The binder covered a largely helical patch on an acyl carrier protein from Flavobacteriaceae, where methionine, leucine and isoleucine side chains lay among serines and acidic residues. Every structure and outcome described here came from computation, and none was measured.

The target sequence was: MEESIIKHIEQELANEEIEDGLELTDDLLGSGILDSLGMMKLISFIEEAYSIQVAPEEMVIENFMTVESICKYINSKV

The starting binder was a nanobody with this sequence: QVQLVESGGGLVQVGGSLRLSCVVSGSVSNLNFIGWYRQAPGKRREMVADILSDRYILYAGSVKGRFTISRDNAKKTSYLQMNNVKPEDTGVYYCRLELSEDYWGQGTQVTVSS

Modelled complex:
Amino acid sequence: MEESIIKHIEQELANEEIEDGLELTDDLLGSGILDSLGMMKLISFIEEAYSIQVAPEEMVIENFMTVESICKYINSKV
Amino acid sequence: QVQLVESGGGLVQVGGSLRLSCVVSGSVSNLNFIGWYRQAPGKRREMVADILSDRYILYAGSVKGRFTISRDNAKKTSYLQMNNVKPEDTGVYYCRLELSEDYWGQGTQVTVSS
Repeated sequence: MEESIIKHIEQELANEEIEDGLELTDDLLGSGILDSLGMMKLISFIEEAYSIQVAPEEMVIENFMTVESICKYINSKV
Repeated sequence: QVQLVESGGGLVQVGGSLRLSCVVSGSVSNLNFIGWYRQAPGKRREMVADILSDRYILYAGSVKGRFTISRDNAKKTSYLQMNNVKPEDTGVYYCRLELSEDYWGQGTQVTVSS
């Protein structure tokens, strides 16, 4: 799960090339790794790849701030 | 050139309400990826609310259920409705529009008094 999401961010979504690789705890939006378009695409990718829907009350930055948070969120939806 | 001007800031009592506005001028077709950020003294600027699409509206957890972001594309204006405000909501509020580059307003001060 972590590796698949990291790969997708690095290859498809990141604004700039990530020189040292993406860490699980890197702040995706706050560091500028993703812009708002990238975050939109990431959430859309997660919904499709893992067959989940993000409810409006779950649309909070703490769920999507890091790869670690994203994985915890996805696992909570199973 | 794109310019963003915030208004509506000021002094508000704990538990009160305040509505911020951000008017966008210039050659802009729509307000996709418009958001609100805030900065308290001694802290980093943090995201408060961001419209990623009509379906994806992202909030900081600390404001979810109290603040509502909206936009009016015809008026090129974004609103931040702040309800049940708390002392920690004090700070300078900035609107941001993401296009080919980021555009920021000058900020509007919100001060929550007890």

Residues were numbered sequentially along each chain, without an antibody scheme. In the starting model, the binder's F33 (CDR1), D50 and L52 (CDR2) and E98 (CDR3) gathered around target S36. Further along CDR2, R55 and Y56 reached target E47, while L58 and Y59 ran beside target M59 to I61. Each mutant was made from the best binder so far, called the parent, and compared with it.

With L52F+E98Q, the binder was predicted to hold the target less firmly. Phenylalanine covered target S36, M39 and M40, as leucine had. Glutamine replaced a like-charge approach to target D35 with a hydrogen bond, but lost the bond to the backbone of target L37. Binder Y56 also slipped off target S44, so any relief of repulsion was apparently outweighed.

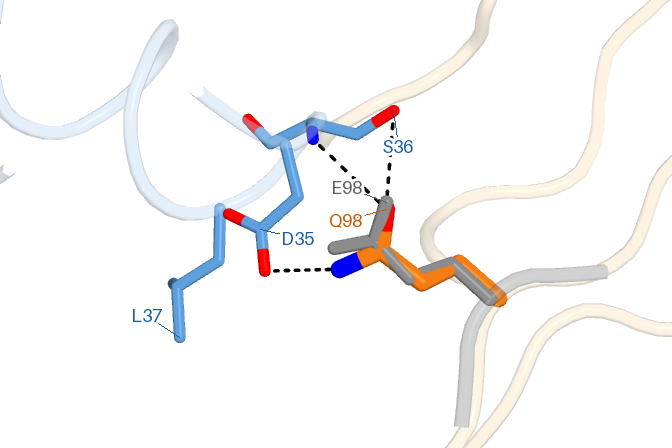
E98Q beside target D35, S36 and L37, with the old side chain in gray, the new in orange and target residues in blue. These views use one predicted model apiece and draw its polar contacts as dashes; the text counts only contacts that most of the models share.

Next came D50L+L52D+L58I, a far looser predicted binder than the parent. The model could not place it reliably, leaving its contacts unknown. Aspartate at binder position 52 would have put a charge where leucine had rested against target M39 and M40, a plausible cost because burying a charge strips away its water.

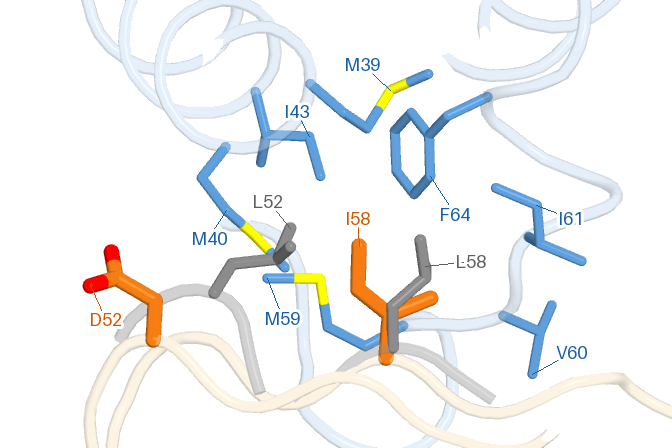
L58I and L52D with target M39, M40, M59, V60 and I61.

The computed verdict on D50T+L58I+E98Y was that binding worsened. Threonine lost aspartate's hydrogen bond to target S36, while isoleucine kept leucine's partners. Tyrosine reached target N15, G32 and L34, and neighboring CDR3 residues gained contacts, but binder F33 left target M40 and binder Y56 left target S44. The new contacts seemed to come at the expense of established ones.

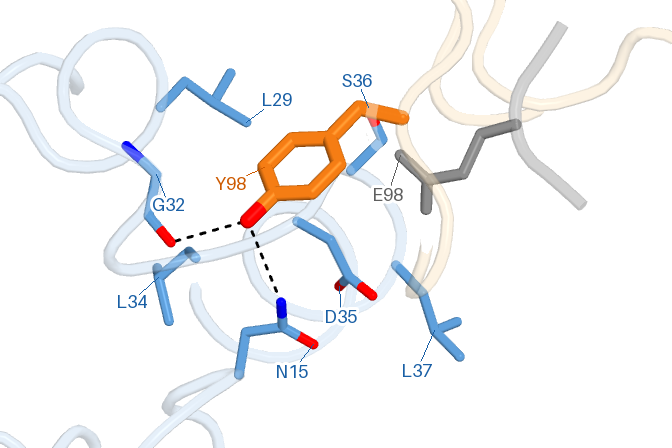
E98Y with target N15, G32, L34, D35 and S36.

When N32S+F33V was introduced, predicted binding stayed about steady. In CDR1, serine only grazed target L37, and valine retained the ring's contacts with target S36, L37 and M40. Nearby CDR2 residues traded some partners for others. A smaller hydrophobic side chain thus appeared tolerable at position 33 in this setting, but the parent was kept.

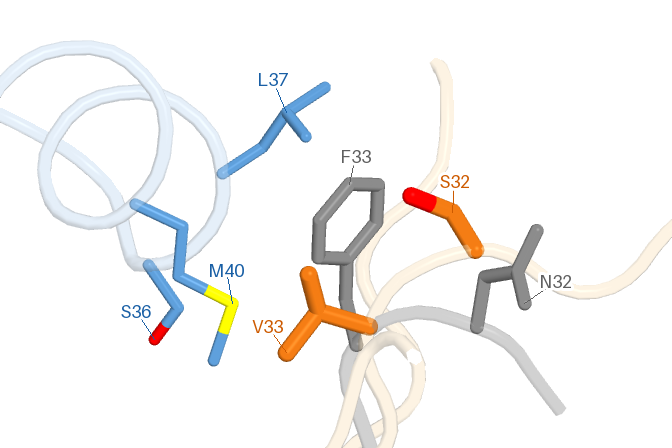
F33V and N32S with target S36, L37 and M40.

Carrying L58F+E101G, the binder formed a weaker modelled interaction than the parent did. Phenylalanine gave up target V60 and reached target M39, I43 and F64, while position 101 made no lasting contact in either form. Binder F33, Y56 and E98 each lost an interaction, suggesting that the ring, or a more flexible CDR3, had disturbed the fit.

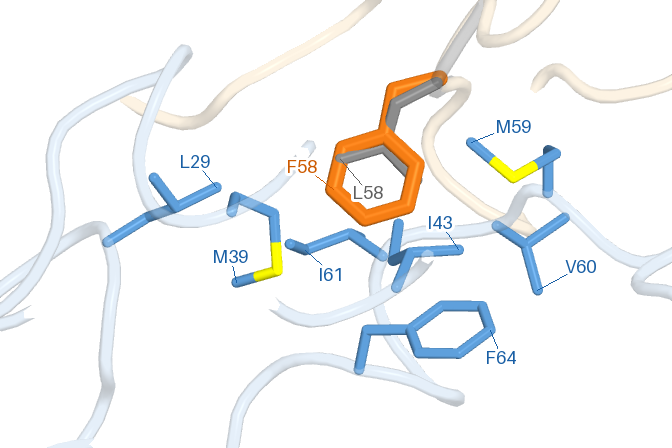
L58F with target M39, I43, M59, V60, I61 and F64.

With L52H+Y59M+E98R, the binder ranked far below the parent in predicted binding. Arginine might have seemed a natural partner for target D35, but no dependable complex emerged to show such a pairing. Histidine also brought polarity to a site facing target methionines, and the effects could not be separated.

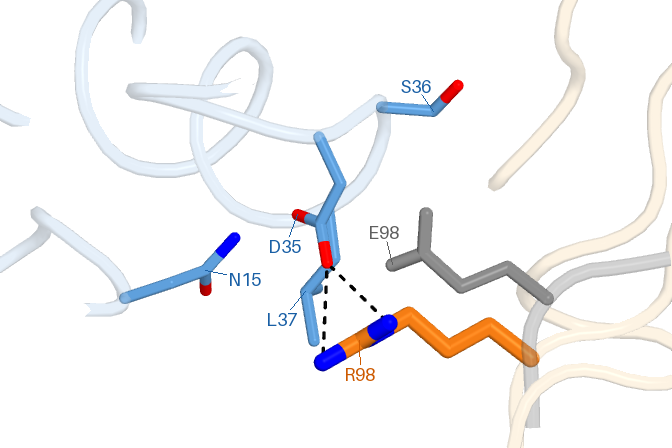
E98R with target N15, D35, S36 and L37.

With L52G+Y56L+I57F, the binder was expected to hold the target far less firmly. Its position on the target was uncertain. Glycine removed the side chain that had covered target S36, M39 and M40, which probably mattered, and leucine could not supply tyrosine's hydrogen bond to target E47.

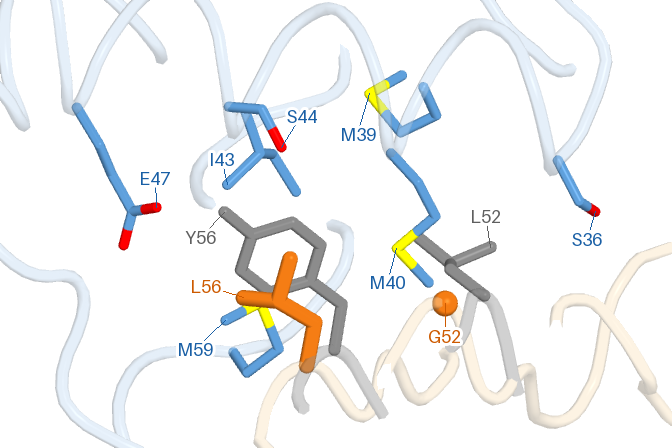
Y56L and L52G with target S36, M39, M40, I43 and E47.

The mutant D50L+Y56L was a tighter predicted binder than the parent, and replaced it. Binder L50 only brushed target L29 and S36, giving up aspartate's hydrogen bond. Binder L56 kept target I43 and M59 but lost target M40, S44 and E47. These losses did not explain the gain. One possibility was that removing a partly buried negative charge near an acidic target was worth more than its hydrogen bond.

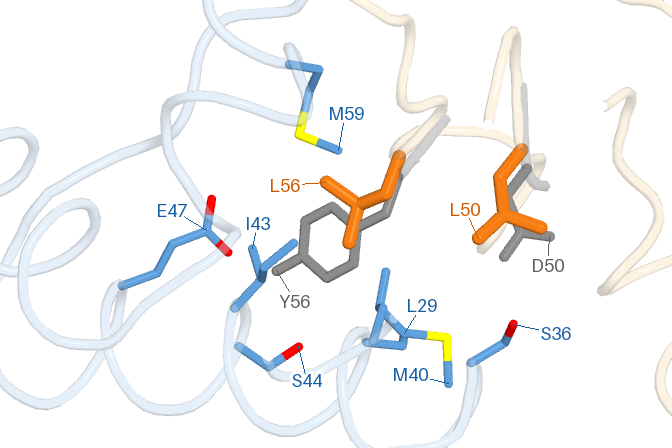
Y56L and D50L with target L29, S36, I43, E47 and M59.

For F33Y+L50F+L58I, the verdict was that predicted binding worsened sharply. No trustworthy arrangement of the two proteins was found. Tyrosine added a hydroxyl near target L37 and M40, and phenylalanine added bulk near target S36, so crowding was a possible cause.

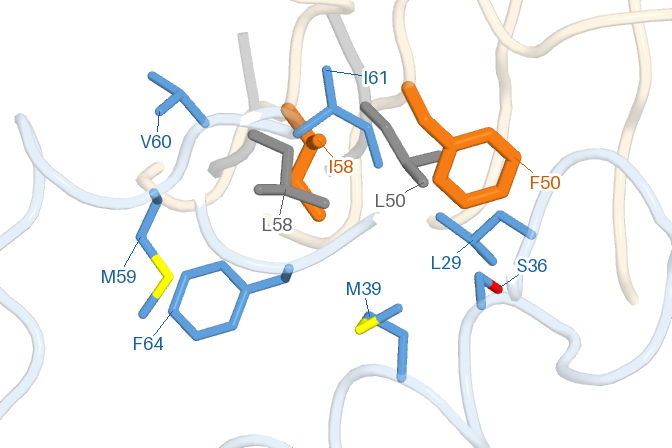
L58I and L50F with target L29, S36, M59, V60 and I61.

Introducing L50R+I57F+E98D gave much looser binding in the model. Arginine hydrogen-bonded to target S36, and phenylalanine, like isoleucine before it, scarcely met target M59. The shorter aspartate kept its hydrogen bonds to target S36 but no longer packed against it, and binder F33 lost target M40. Arginine's new bond may not have repaid the cost of confining a large charged group.

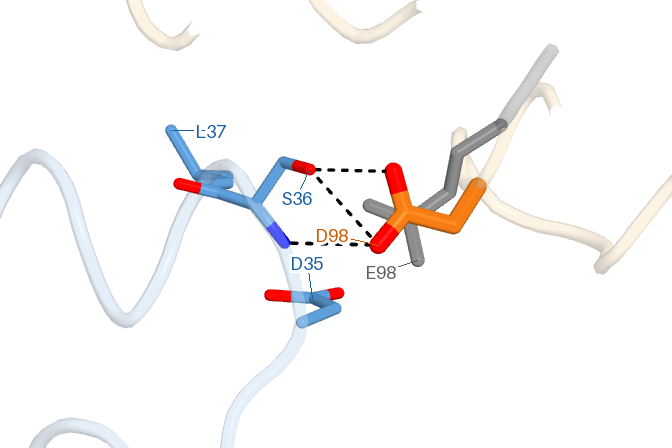
E98D with target D35, S36 and L37.

Carrying S53G+L56Y+I57P, the binder formed a stronger predicted interaction and became the new parent. Positions 53 and 57 still only skimmed the target. The restored tyrosine lay against target P56, away from its original site, while binder R55 gained packing against target I43 and a hydrogen bond to target S44. Binder L50 also settled onto target S36. Glycine permits unusual backbone angles and proline restricts them, so together they may have reshaped CDR2, although neither was tested alone.

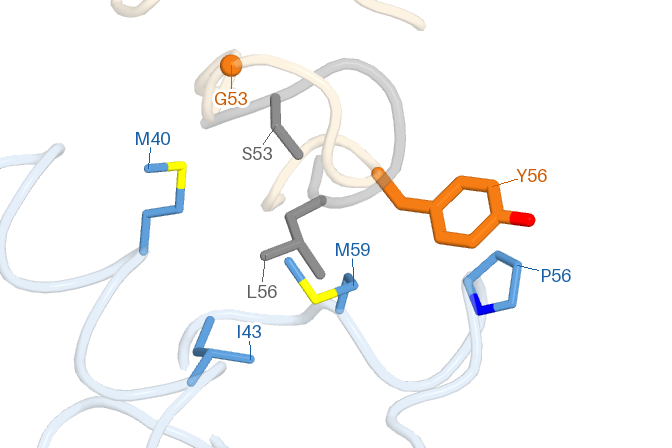
L56Y and S53G with target M40, I43, P56 and M59.

With L50D+G53S+L58F, the modelled binder held the target far less firmly. Aspartate regained its hydrogen bond to target S36, and phenylalanine added target L29, M39 and F64. However, binder L52 lost target M40, and binder R55 lost target I43 and S44. Serine itself hardly touched the target, but might have helped undo the loop's new shape.

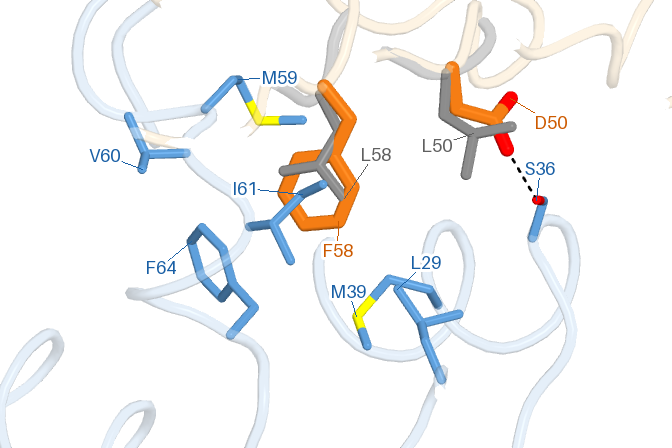
L58F and L50D with target L29, S36, M39, I61 and F64.

The pair F33V+E98N made a far looser predicted binder than the parent. Valine now touched only target S36, losing target L37 and M40, while asparagine preserved the hydrogen bonds to target S36. Valine had kept that hydrophobic packing earlier, so its effect seemed to depend on the parent or the accompanying mutation.

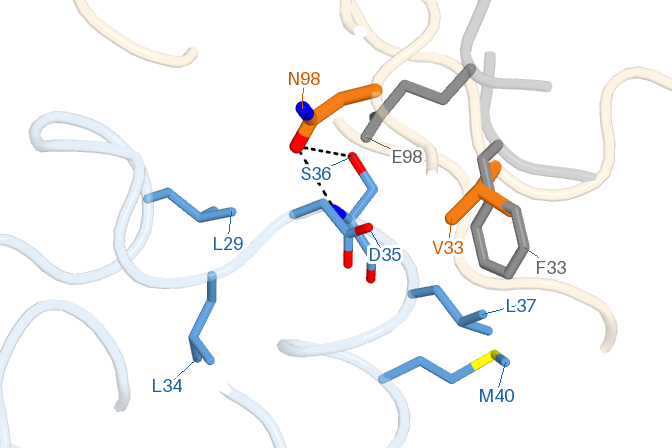
E98N and F33V with target D35, S36, L37 and M40.

The verdict on Y56H+L58Y was a large decline in computed binding. Histidine stayed against target P56, and tyrosine kept leucine's partners while adding target L29 and F64. The contacts offered no clear explanation, though a bulky ring with a hydroxyl may have suited this hydrophobic site poorly.

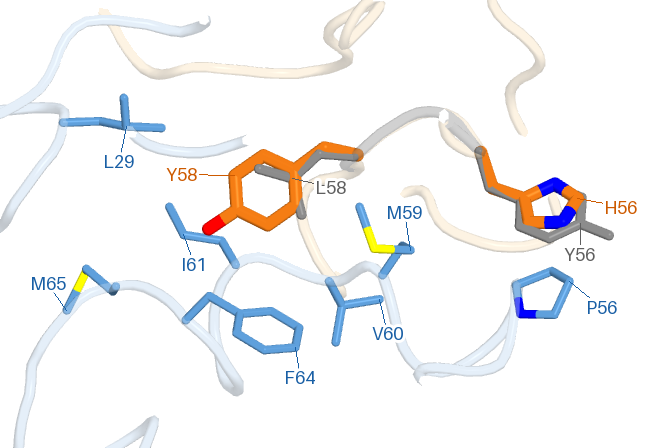
L58Y and Y56H with target L29, P56, M59, I61 and F64.

When Y56I+Y59I+E98F was introduced, predicted binding became much looser. Binder I56 touched target P56 and M59, and binder I59 kept the backbone hydrogen bonds, which need no particular side chain. Phenylalanine spread toward target N15, G32 and L34 but could hydrogen-bond only through its backbone. Binder R55 lost target I43 and S44, hinting at a shift across the interface.

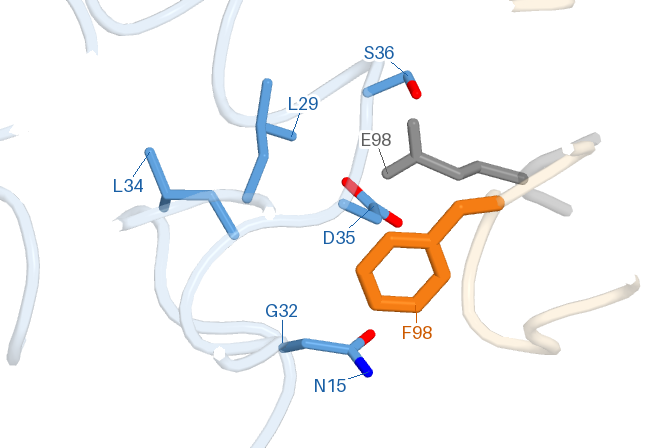
E98F with target N15, G32, L34, D35 and S36, the old binder overlaid on the new pose.

Carrying L52E+L58I+Y59D, the binder formed a far weaker computed interaction than the parent did. Glutamate remained against target M40 but left target S36, and binder R55 lost target I43. Positions 58 and 59 kept their contacts. With so little rearranged, the added negative charges facing an acidic target were a likely burden.

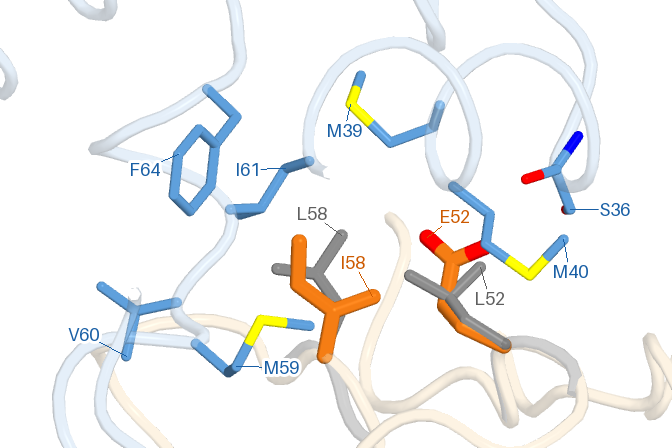
L58I and L52E with target S36, M40, M59, V60 and I61.

With R55G+L58F, the binder was predicted to rank far below the parent. The model settled on no reliable placement. Glycine removed a side chain that had packed against target I43 and M59, hydrogen-bonded to target S44 and formed a salt bridge with target E47. That loss was probably costly, but L58F had also appeared in other losing mutants.

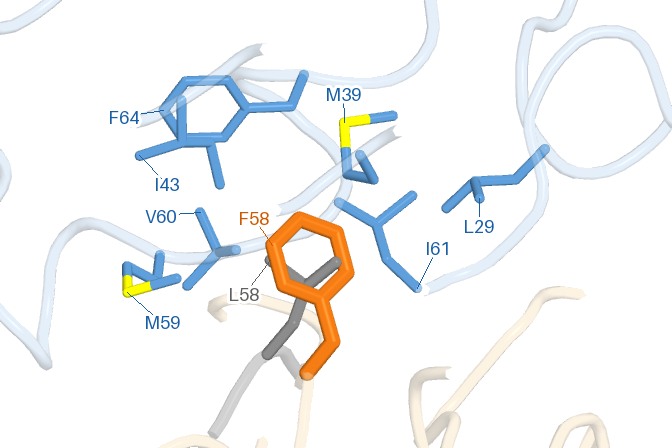
L58F with target L29, M39, I43, M59, I61 and F64.

The best design overall carried D50L+S53G+I57P, with position 56 back to its original tyrosine. Its complex was confidently modelled, and its predicted binding was far better than that of the starting nanobody.

Its sequence was: QVQLVESGGGLVQVGGSLRLSCVVSGSVSNLNFIGWYRQAPGKRREMVALILGDRYPLYAGSVKGRFTISRDNAKKTSYLQMNNVKPEDTGVYYCRLELSEDYWGQGTQVTVSS

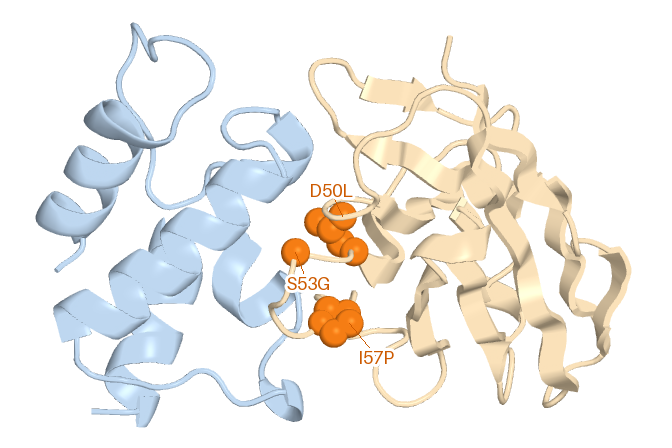
The whole final complex, with the target in pale blue, the binder in pale orange and the side chains that differ from the start as orange spheres.

Because every mutant combined mutations, the preferences at single positions remained inferences. Around target S36, L37 and M40, the predictions favored a hydrophobic cover of binder F33, L50 and L52, with E98 supplying hydrogen bonds to target S36. Every mutant that replaced this glutamate fared worse, despite the like charge of target D35 nearby. Along target M59 to I61, they favored leucine at binder position 58, beside the backbone bonds of Y59 and the framework contacts of M47, G61 and K64. Toward target I43, S44 and E47, they favored binder R55, which offered both packing and a complementary charge, in a loop containing G53, Y56 and P57.

The predictions argued against charge or an aromatic ring at binder position 50, against replacing L52 or removing the R55 side chain, and against isoleucine or an aromatic ring at position 58. Larger side chains often touched more of this target without improving predicted binding, and the favored design paired moderately sized hydrophobic residues with a CDR2 backbone that appeared to seat them well.